Engineer: The target is an adenine methyltransferase, with this sequence: MINKALFTSNKEDWETPQDFYDRLNAKYNFEWDLAASDGNAKCDHYFTREDNSLEQDWGKLSGNLFLNPPYGRELKLWVKKASETQLKSDQFLVMLIPSRTDTSYWHDYIFNHAEIEFLRGRLKFEVDGVGGDSAPFPSALVIYKGGNQ

The starting nanobody, numbered sequentially along the chain, is: DVQLVESGGGLVHPGGSLRLSCAASGRTDGILYMGWFRQAPGKDREFVAAINIADGRTYYADSVQGRFTISRDNDKNSVYLQMNSLKPEDTAVYYCAAKVFLIDSDSGGFKVYWGRGTQVTVSS

This is the structural model for those sequences.
């Protein structure tokens, strides 16, 4: 039953709303979607779970990088890798995550390391490409730019 | 850790009304849905109604659509189920449920918390 599934599904993958992605992509023209599936990839180039994106060398990629990671217990690993990736001088990595600014990984890898844009309101993340409910968390864009040395 | 406390159950005649309440306490940040399930003796627990805490969107089982109304009071971390035009087949233990997204927890992902239930009996 559709309404019973509201309480039984275990989802850590909050799919980026297509209209939100399109507005962001108009600015950045992303080449890579770093955490995708074949069914939800936003870019022609992407890593899936089978590709194991956290084991890939993101610093070798060309073009701008989009990242909407899974928001579970591994979220801190994704944030750490994003912060530690050596980006090219004209390259951006733009990450969409919950604004849980009280966490250690916000203080270790985001504050004083990236530009931050806190989003107004709650995103309506998608399930299988269909618009969903408002998220139970506020969101932020975390932007890493190459050549800040 | 979320605790849910239901109230408002009781005995009512067919055609009558009851209002159930569920108050959430503890770590209530990250609640996505609160709602109600019910279980009659010898039957499976079934979905009744739910509400998205952030935006107020509501969901109803077909068997209660038009008769029951779920609402929220976010200042009190509470949801309510107004049950009108009650029928004997509505007789059940009603359980409050909360689906919580656990950001940065060791368990990760979603967890569902349940109340202890409140009895609703619709009888002549």
């Amino acid at each position: 039953m559709i309404n019973k599934a509201l309480f039984t599904s275990n989802k850590e993958d909050w799919e980026t709303p297509q209209d939100f992605y399109d507005r962001l992509n108009a600015k950045y023209n992303f080449e890579w979607d770093l955490a995708a599936s074949d069914g939800n990839a936003k870019c022609d180039h992407y890593f899936t779970r089978e590709d194991n994106s956290l084991e890939q060398d993101w610093g070798k990629l060309s073009g701008n990088l989009f990242l909407n990671p899974p928001y579970g217990r591994e979220l801190k690993l994704w944030v750490k890798k994003a912060s530690e990736t050596q980006l090219k001088s004209d390259q951006f990595l733009v990450m969409l995550i919950p604004s849980r600014t009280d966490t250690s990984y916000w203080h270790d890898y985001i504050f004083n390391h990236a530009e931050i844009e806190f989003l107004r309101g709650r995103l309506k993340f998608e399930v299988d490409g269909v618009g969903g409910d408002s998220a139970p968390f506020p969101s932020a864009l975390v932007i890493y730019k190459g050549g800040n040395q | 850790d979320v605790q849910l406390v239901e109230s408002g159950g009781g005995l009512v005649h067919p055609g009558g009304s009851l209002r159930l309440s569920c108050a959430a306490s503890g770590r209530t940040d990250g609640i996505l849905y609160m709602g109600w399930f019910r279980q009659a003796p010898g039957k499976d627990r079934e979905f009744v109604a739910a509400i998205n805490i952030a935006d107020g969107r509501t969901y109803y089982a077909d068997s209660v659509q038009g008769r029951f109304t779920i609402s929220r009071d976010n200042d009190k971390n509470s949801v309510y189920l107004q049950m009108n035009s009650l029928k004997p087949e509505d007789t059940a233990v009603y359980y409050c449920a909360a689906k919580v997204f656990l950001i940065d927890s060791d368990s990760g992902g979603f967890k569902v918390y349940w109340g202890r239930g409140t009895q609703v009996t619709v009888s002549s």

Analyst: Every structure and effect here comes from a computed prediction of the interface, not from a measurement.

Engineer: The first design puts A54D in the binder's CDR2 loop. What does the alanine touch, and does the variant gain or lose predicted affinity?

Analyst: The starting nanobody has no reliable placement on the target, so its contacts are unknown. The variant loses predicted affinity and is not reliably placed either. A second negative charge beside binder D55 may be unfavorable.

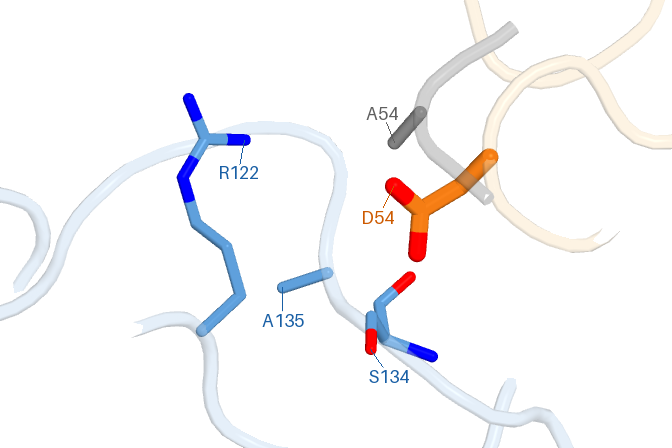
A54D is shown with target R122, S134 and A135, with the old side chain gray, the new one orange and target residues blue. Each close-up shows one of several predicted models, with close polar atoms joined by dashes; the description keeps to bonds found in a majority of the models.

Engineer: Y33R/G35E changes two CDR1 residues whose partners are unknown. Is it predicted to bind less or more avidly than the working design?

Analyst: Less avidly, by prediction, and the pose remains uncertain. Losing an aromatic ring or adding charges near the base of the loop could be costly, but I cannot separate the two substitutions.

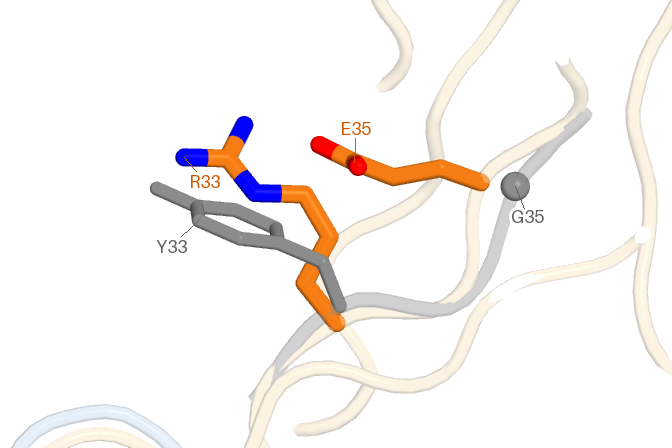
Y33R/G35E is shown with the old binder laid onto the new pose and no target residue close enough to draw.

Engineer: L32I/F101R alters CDR1 and CDR3, again with no known contacts. Is the nanobody expected to bind better with it?

Analyst: No, it is predicted to bind worse, with no dependable pose. Isoleucine moves a branch nearer the backbone, and arginine replaces a hydrophobic ring with a charge. Either could be responsible.

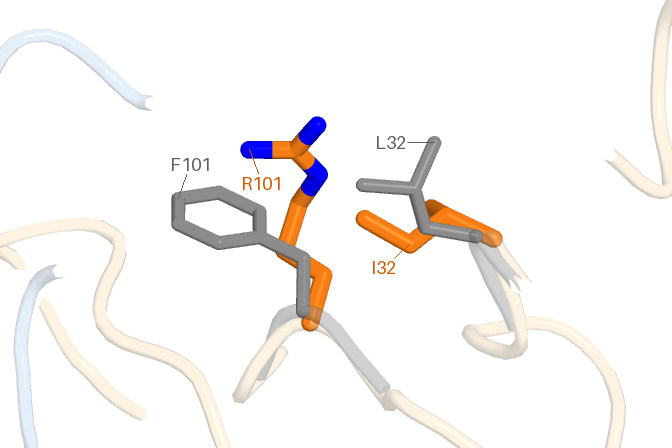
L32I/F101R is shown with the old binder overlaid on the new pose and no target residue within drawing distance.

Engineer: Tell me whether F101W, at that same unplaced phenylalanine, gains or loses computed affinity.

Analyst: Neither; predicted affinity is about the same, so the starting sequence remains the working design. The placement is still unresolved, but the position seems to tolerate a larger aromatic ring.

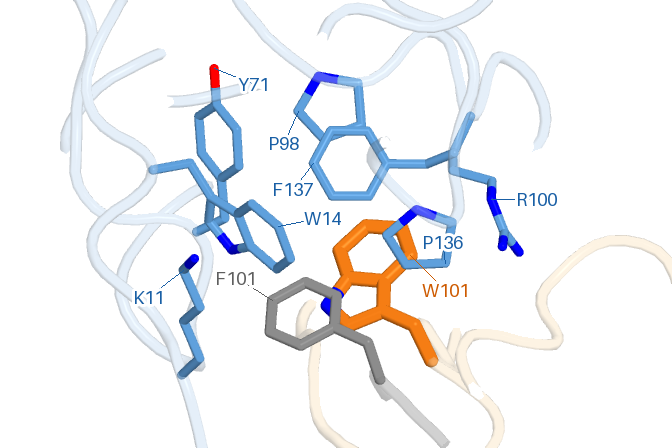
F101W is shown with target K11, W14, Y71, P98, R100, P136 and F137.

Engineer: S105V replaces a CDR3 serine with no assigned partner. Is predicted binding less or more avid?

Analyst: Less avid, as modelled, and there are no trustworthy contacts to explain it. A small polar residue may suit this stretch of loop better than a branched hydrophobic one.

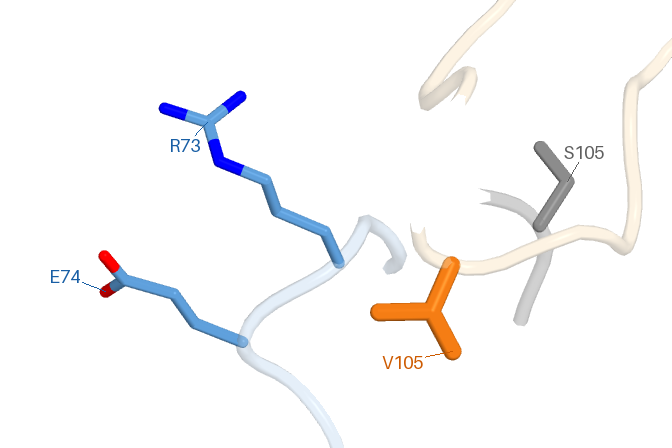
S105V is shown with target R73 and E74.

Engineer: Is the nanobody expected to bind better with A97V/F110D, at two CDR3 positions whose contacts are also unknown?

Analyst: No, predicted binding is worse and the pose stays unsettled. The cost could come from extra bulk at position 97, from trading a ring for a carboxylate at 110, or from both.

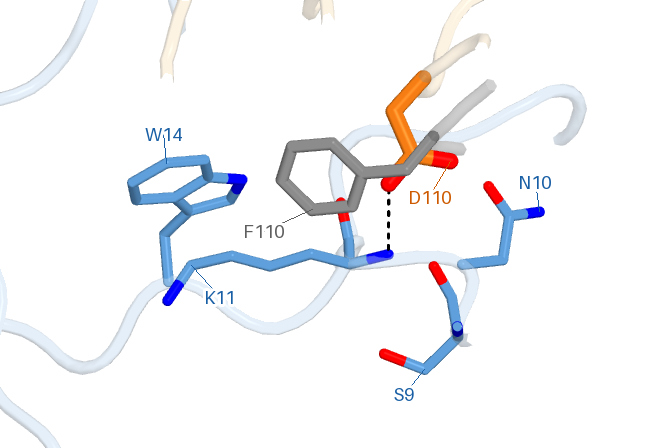
F110D is shown with target S9, N10, K11 and W14.

Engineer: G30S/Y59L changes a CDR1 glycine and a CDR2 tyrosine, neither with established partners. Does it gain or lose predicted affinity?

Analyst: It loses computed affinity, again without a clear placement. Serine restricts the backbone more than glycine, and leucine lacks tyrosine's ring and hydroxyl, but this design isolates neither effect.

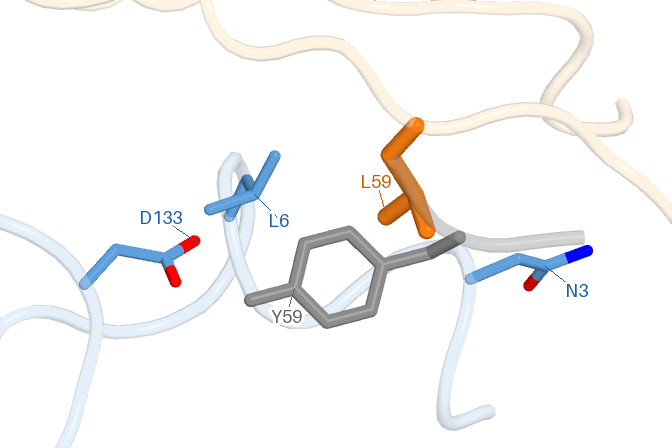
Y59L is shown with target N3, L6 and D133.

Engineer: N52K/F101S replaces unplaced residues in CDR2 and CDR3. Is it expected to bind less or more avidly than the working design?

Analyst: Less avidly, the prediction says, with no usable pose. Both designs that remove the aromatic ring at 101 fare worse, while tryptophan is tolerated. That suggests the ring matters, although each of those two carries a second substitution.

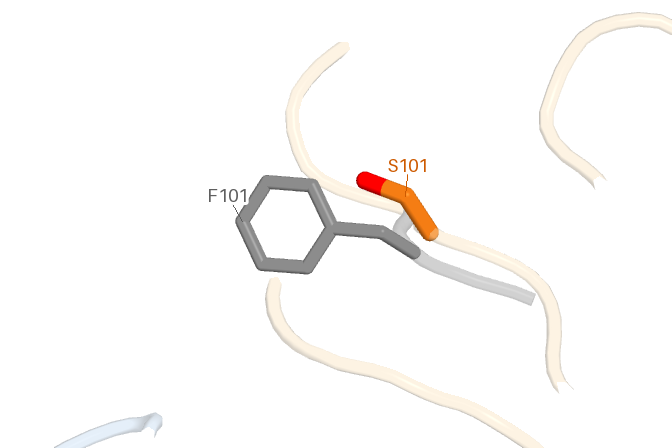
F101S is shown with the old binder superimposed on the new pose and no target residue near enough to draw.

Engineer: Is modelled binding better with F110L alone, where the phenylalanine's partners are still unknown?

Analyst: No, it is expected to be worse, and the leucine cannot be placed either. Since leucine is also hydrophobic, the size or flat face of the ring may be what counts.

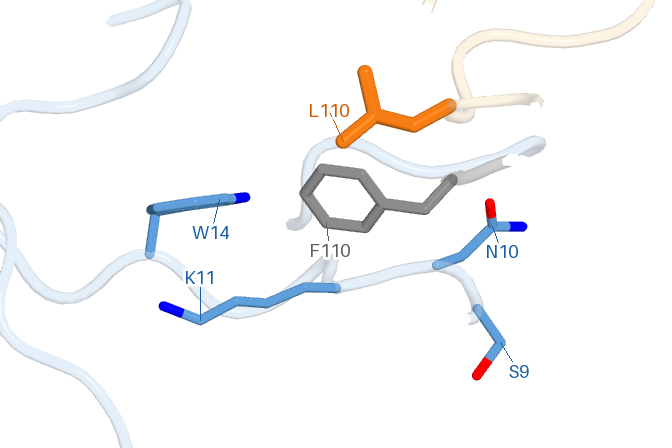
F110L is shown with target S9, N10, K11 and W14.

Engineer: G30A returns to the CDR1 glycine with no assigned contacts. Tell me whether it gains or loses computed affinity.

Analyst: It loses predicted affinity, and the pose is still doubtful. If even a methyl group is costly, the loop may need a backbone shape that glycine adopts most easily.

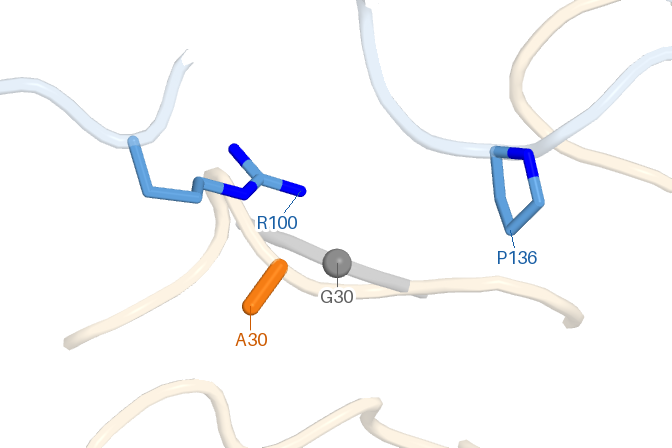
G30A is shown with target R100 and P136.

Engineer: A98S replaces an alanine near the start of CDR3, its contacts likewise unknown. Is this design predicted to bind less or more avidly?

Analyst: More avidly, by prediction, so A98S enters the working design. The nanobody now has a credible pose, in which its S98 only grazes target F7. So slight a contact does not explain the gain; the hydroxyl may instead help organize the base of CDR3.

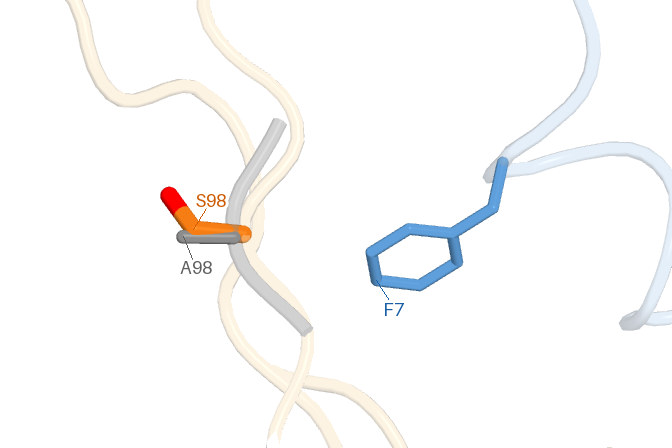
A98S is shown with target F7.

Engineer: On that background comes L32Y in CDR1. What does the leucine touch, and is the nanobody expected to bind better with tyrosine?

Analyst: The leucine rests against target P136. Yes, predicted binding is better, and L32Y is carried forward. The tyrosine keeps that contact and also reaches target W14, while binder Y59 gains packing against target D133. The larger ring probably spans the proline and tryptophan, both good partners for an aromatic face.

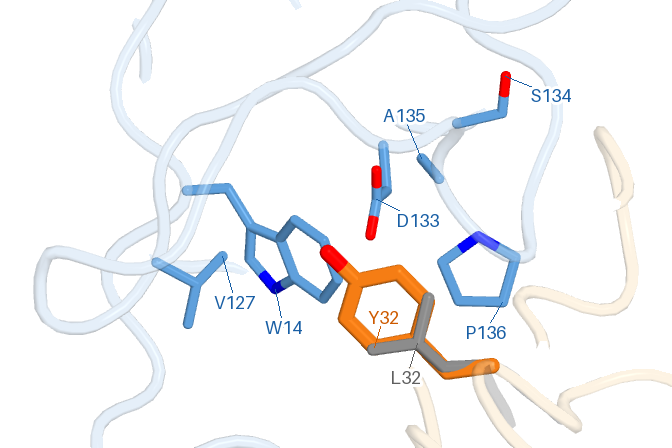
L32Y is shown with target W14, V127, D133, S134, A135 and P136.

Engineer: What does the alanine touch before A54V, and does that variant gain or lose computed affinity?

Analyst: Binder A54 lightly brushes target R122, S134 and A135. The variant loses a great deal of predicted affinity and is dropped. It no longer has a reliable pose, so the cause is uncertain. With its present neighbors, CDR2 may be unable to accommodate a branched side chain there.

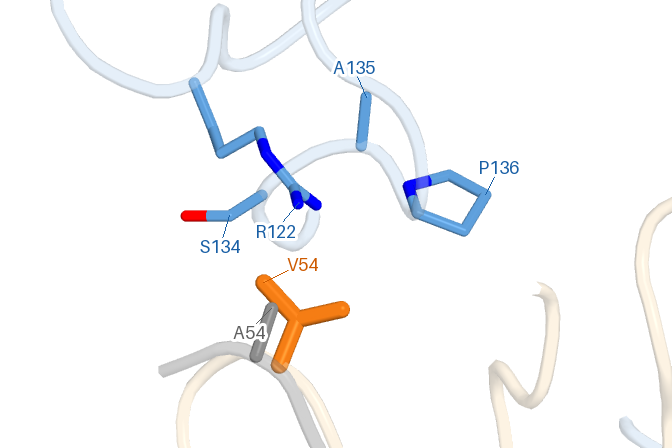
A54V is shown with target R122, S134, A135 and P136.

Engineer: For G30V, where does the glycine now sit, and is predicted binding less or more avid than in the working design?

Analyst: The glycine just reaches target P136. Modelled binding is less avid. Valine makes the same marginal contact, so the contacts offer no explanation. Designs with serine, alanine and valine here all fare worse, the serine alongside another substitution, which fits a backbone preference for glycine.

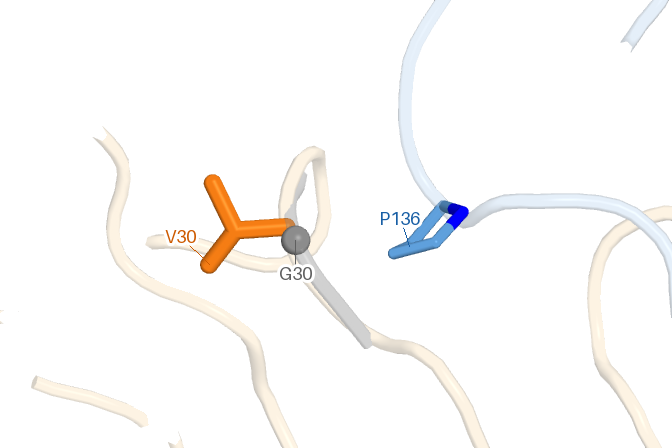
G30V is shown with target P136.

Engineer: I103L swaps isomers in CDR3. What does the isoleucine contact, and is modelled binding better with leucine?

Analyst: The isoleucine nestles against target P98, R100 and F137. No, predicted binding is worse. Leucine retains the latter two but loses the proline. Binder D104 also loses its backbone hydrogen bond with target Y71, its salt bridge with target R100 and its hydrogen bond to target Y105, although binder F101 gains contact with target P136. Isoleucine's shape probably helps hold the neighboring aspartate in position.

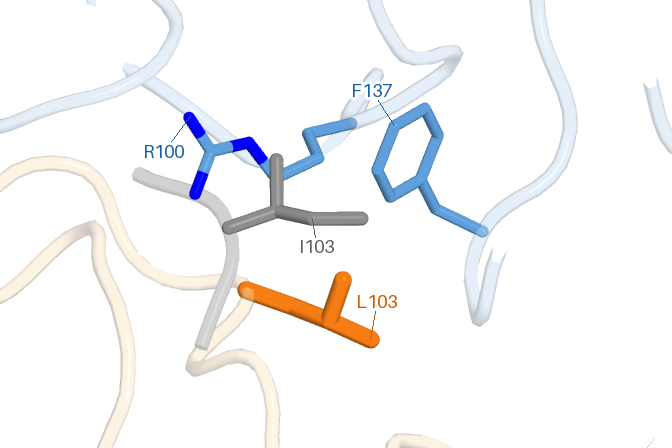
I103L is shown with target R100 and F137, with the old binder laid onto the new pose.

Engineer: For A97F, tell me what the alanine touches and whether the variant gains or loses computed affinity.

Analyst: Binder A97 lies against target F7. The variant loses predicted affinity by a wide margin. The new ring finds no stable target contact, and hydrogen bonds disappear from binder K99 to the target S9 backbone and from binder D104 to the target Y71 backbone. Binder F101 again picks up target P136. The ring is probably too large for the space beside target F7 and displaces CDR3.

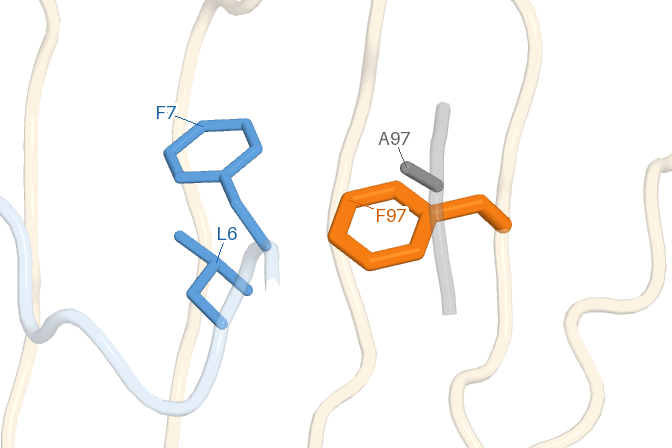
A97F is shown with target L6 and F7.

Engineer: A54V/D55G changes adjacent CDR2 residues. What do they touch, and is this design expected to bind less or more avidly?

Analyst: Binder A54 skims target R122, S134 and A135. Binder D55 packs against target S134 and hydrogen bonds to its side chain and backbone, but sits near the like charge of target D133.

The variant is predicted to bind far more avidly and becomes the working design. Its V54 packs against target R122 and S134, while its G55 only brushes that serine. Because A54V alone is strongly unfavorable on the same background, D55G makes the difference. It may relieve charge repulsion and let the loop bend to seat the valine, outweighing the lost hydrogen bonds. Without a design carrying only D55G, the valine's own contribution is unknown.

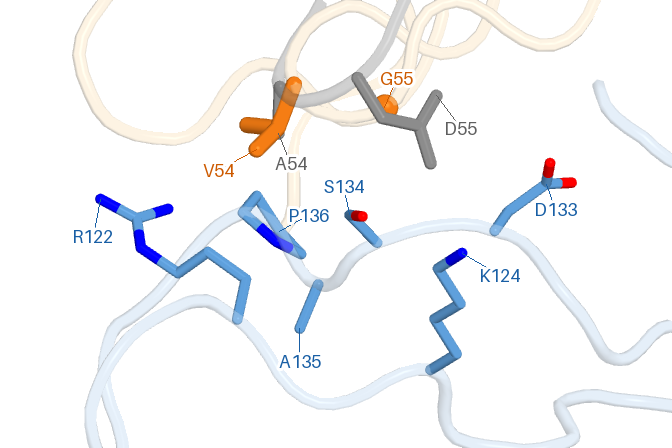
A54V/D55G is shown with target R122, K124, D133, S134, A135 and P136.

Engineer: Which design is best overall?

Analyst: L32Y/A54V/D55G/A98S, which has a confidently modelled interface and far better predicted binding than the start. Its sequence is: DVQLVESGGGLVHPGGSLRLSCAASGRTDGIYYMGWFRQAPGKDREFVAAINIVGGRTYYADSVQGRFTISRDNDKNSVYLQMNSLKPEDTAVYYCASKVFLIDSDSGGFKVYWGRGTQVTVSS

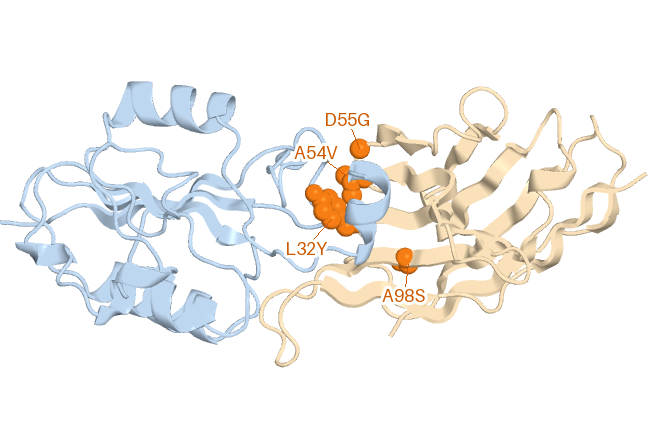
The whole final complex is shown with the target pale blue, the binder pale orange and side chains that differ from the start as orange spheres.

Engineer: What does this target want from a binder?

Analyst: The predictions favor aromatic rings around target W14, supplied by binder Y32, F101 and F110. Target F7 is surrounded by binder Y33, F37, A50, A97, K99 and V112, with a small residue favored at 97 and serine next door at 98. Binder K99 also hydrogen bonds to the backbone of target L6 and S9.

Further along CDR3, isoleucine at 103 fits target P98, R100 and F137, and aspartate at 104 bonds with target Y71, R100 and Y105. Target D133 takes hydrogen bonds from binder Y33 and Y59, and nearby the predictions favor valine at binder position 54 paired with glycine at 55.

They disfavor acidic residues at binder 54 and 55, valine at 54 while D55 remains, a bulky ring at 97, replacing G30, valine at 105, and even conservative changes to leucine at 103 or 110.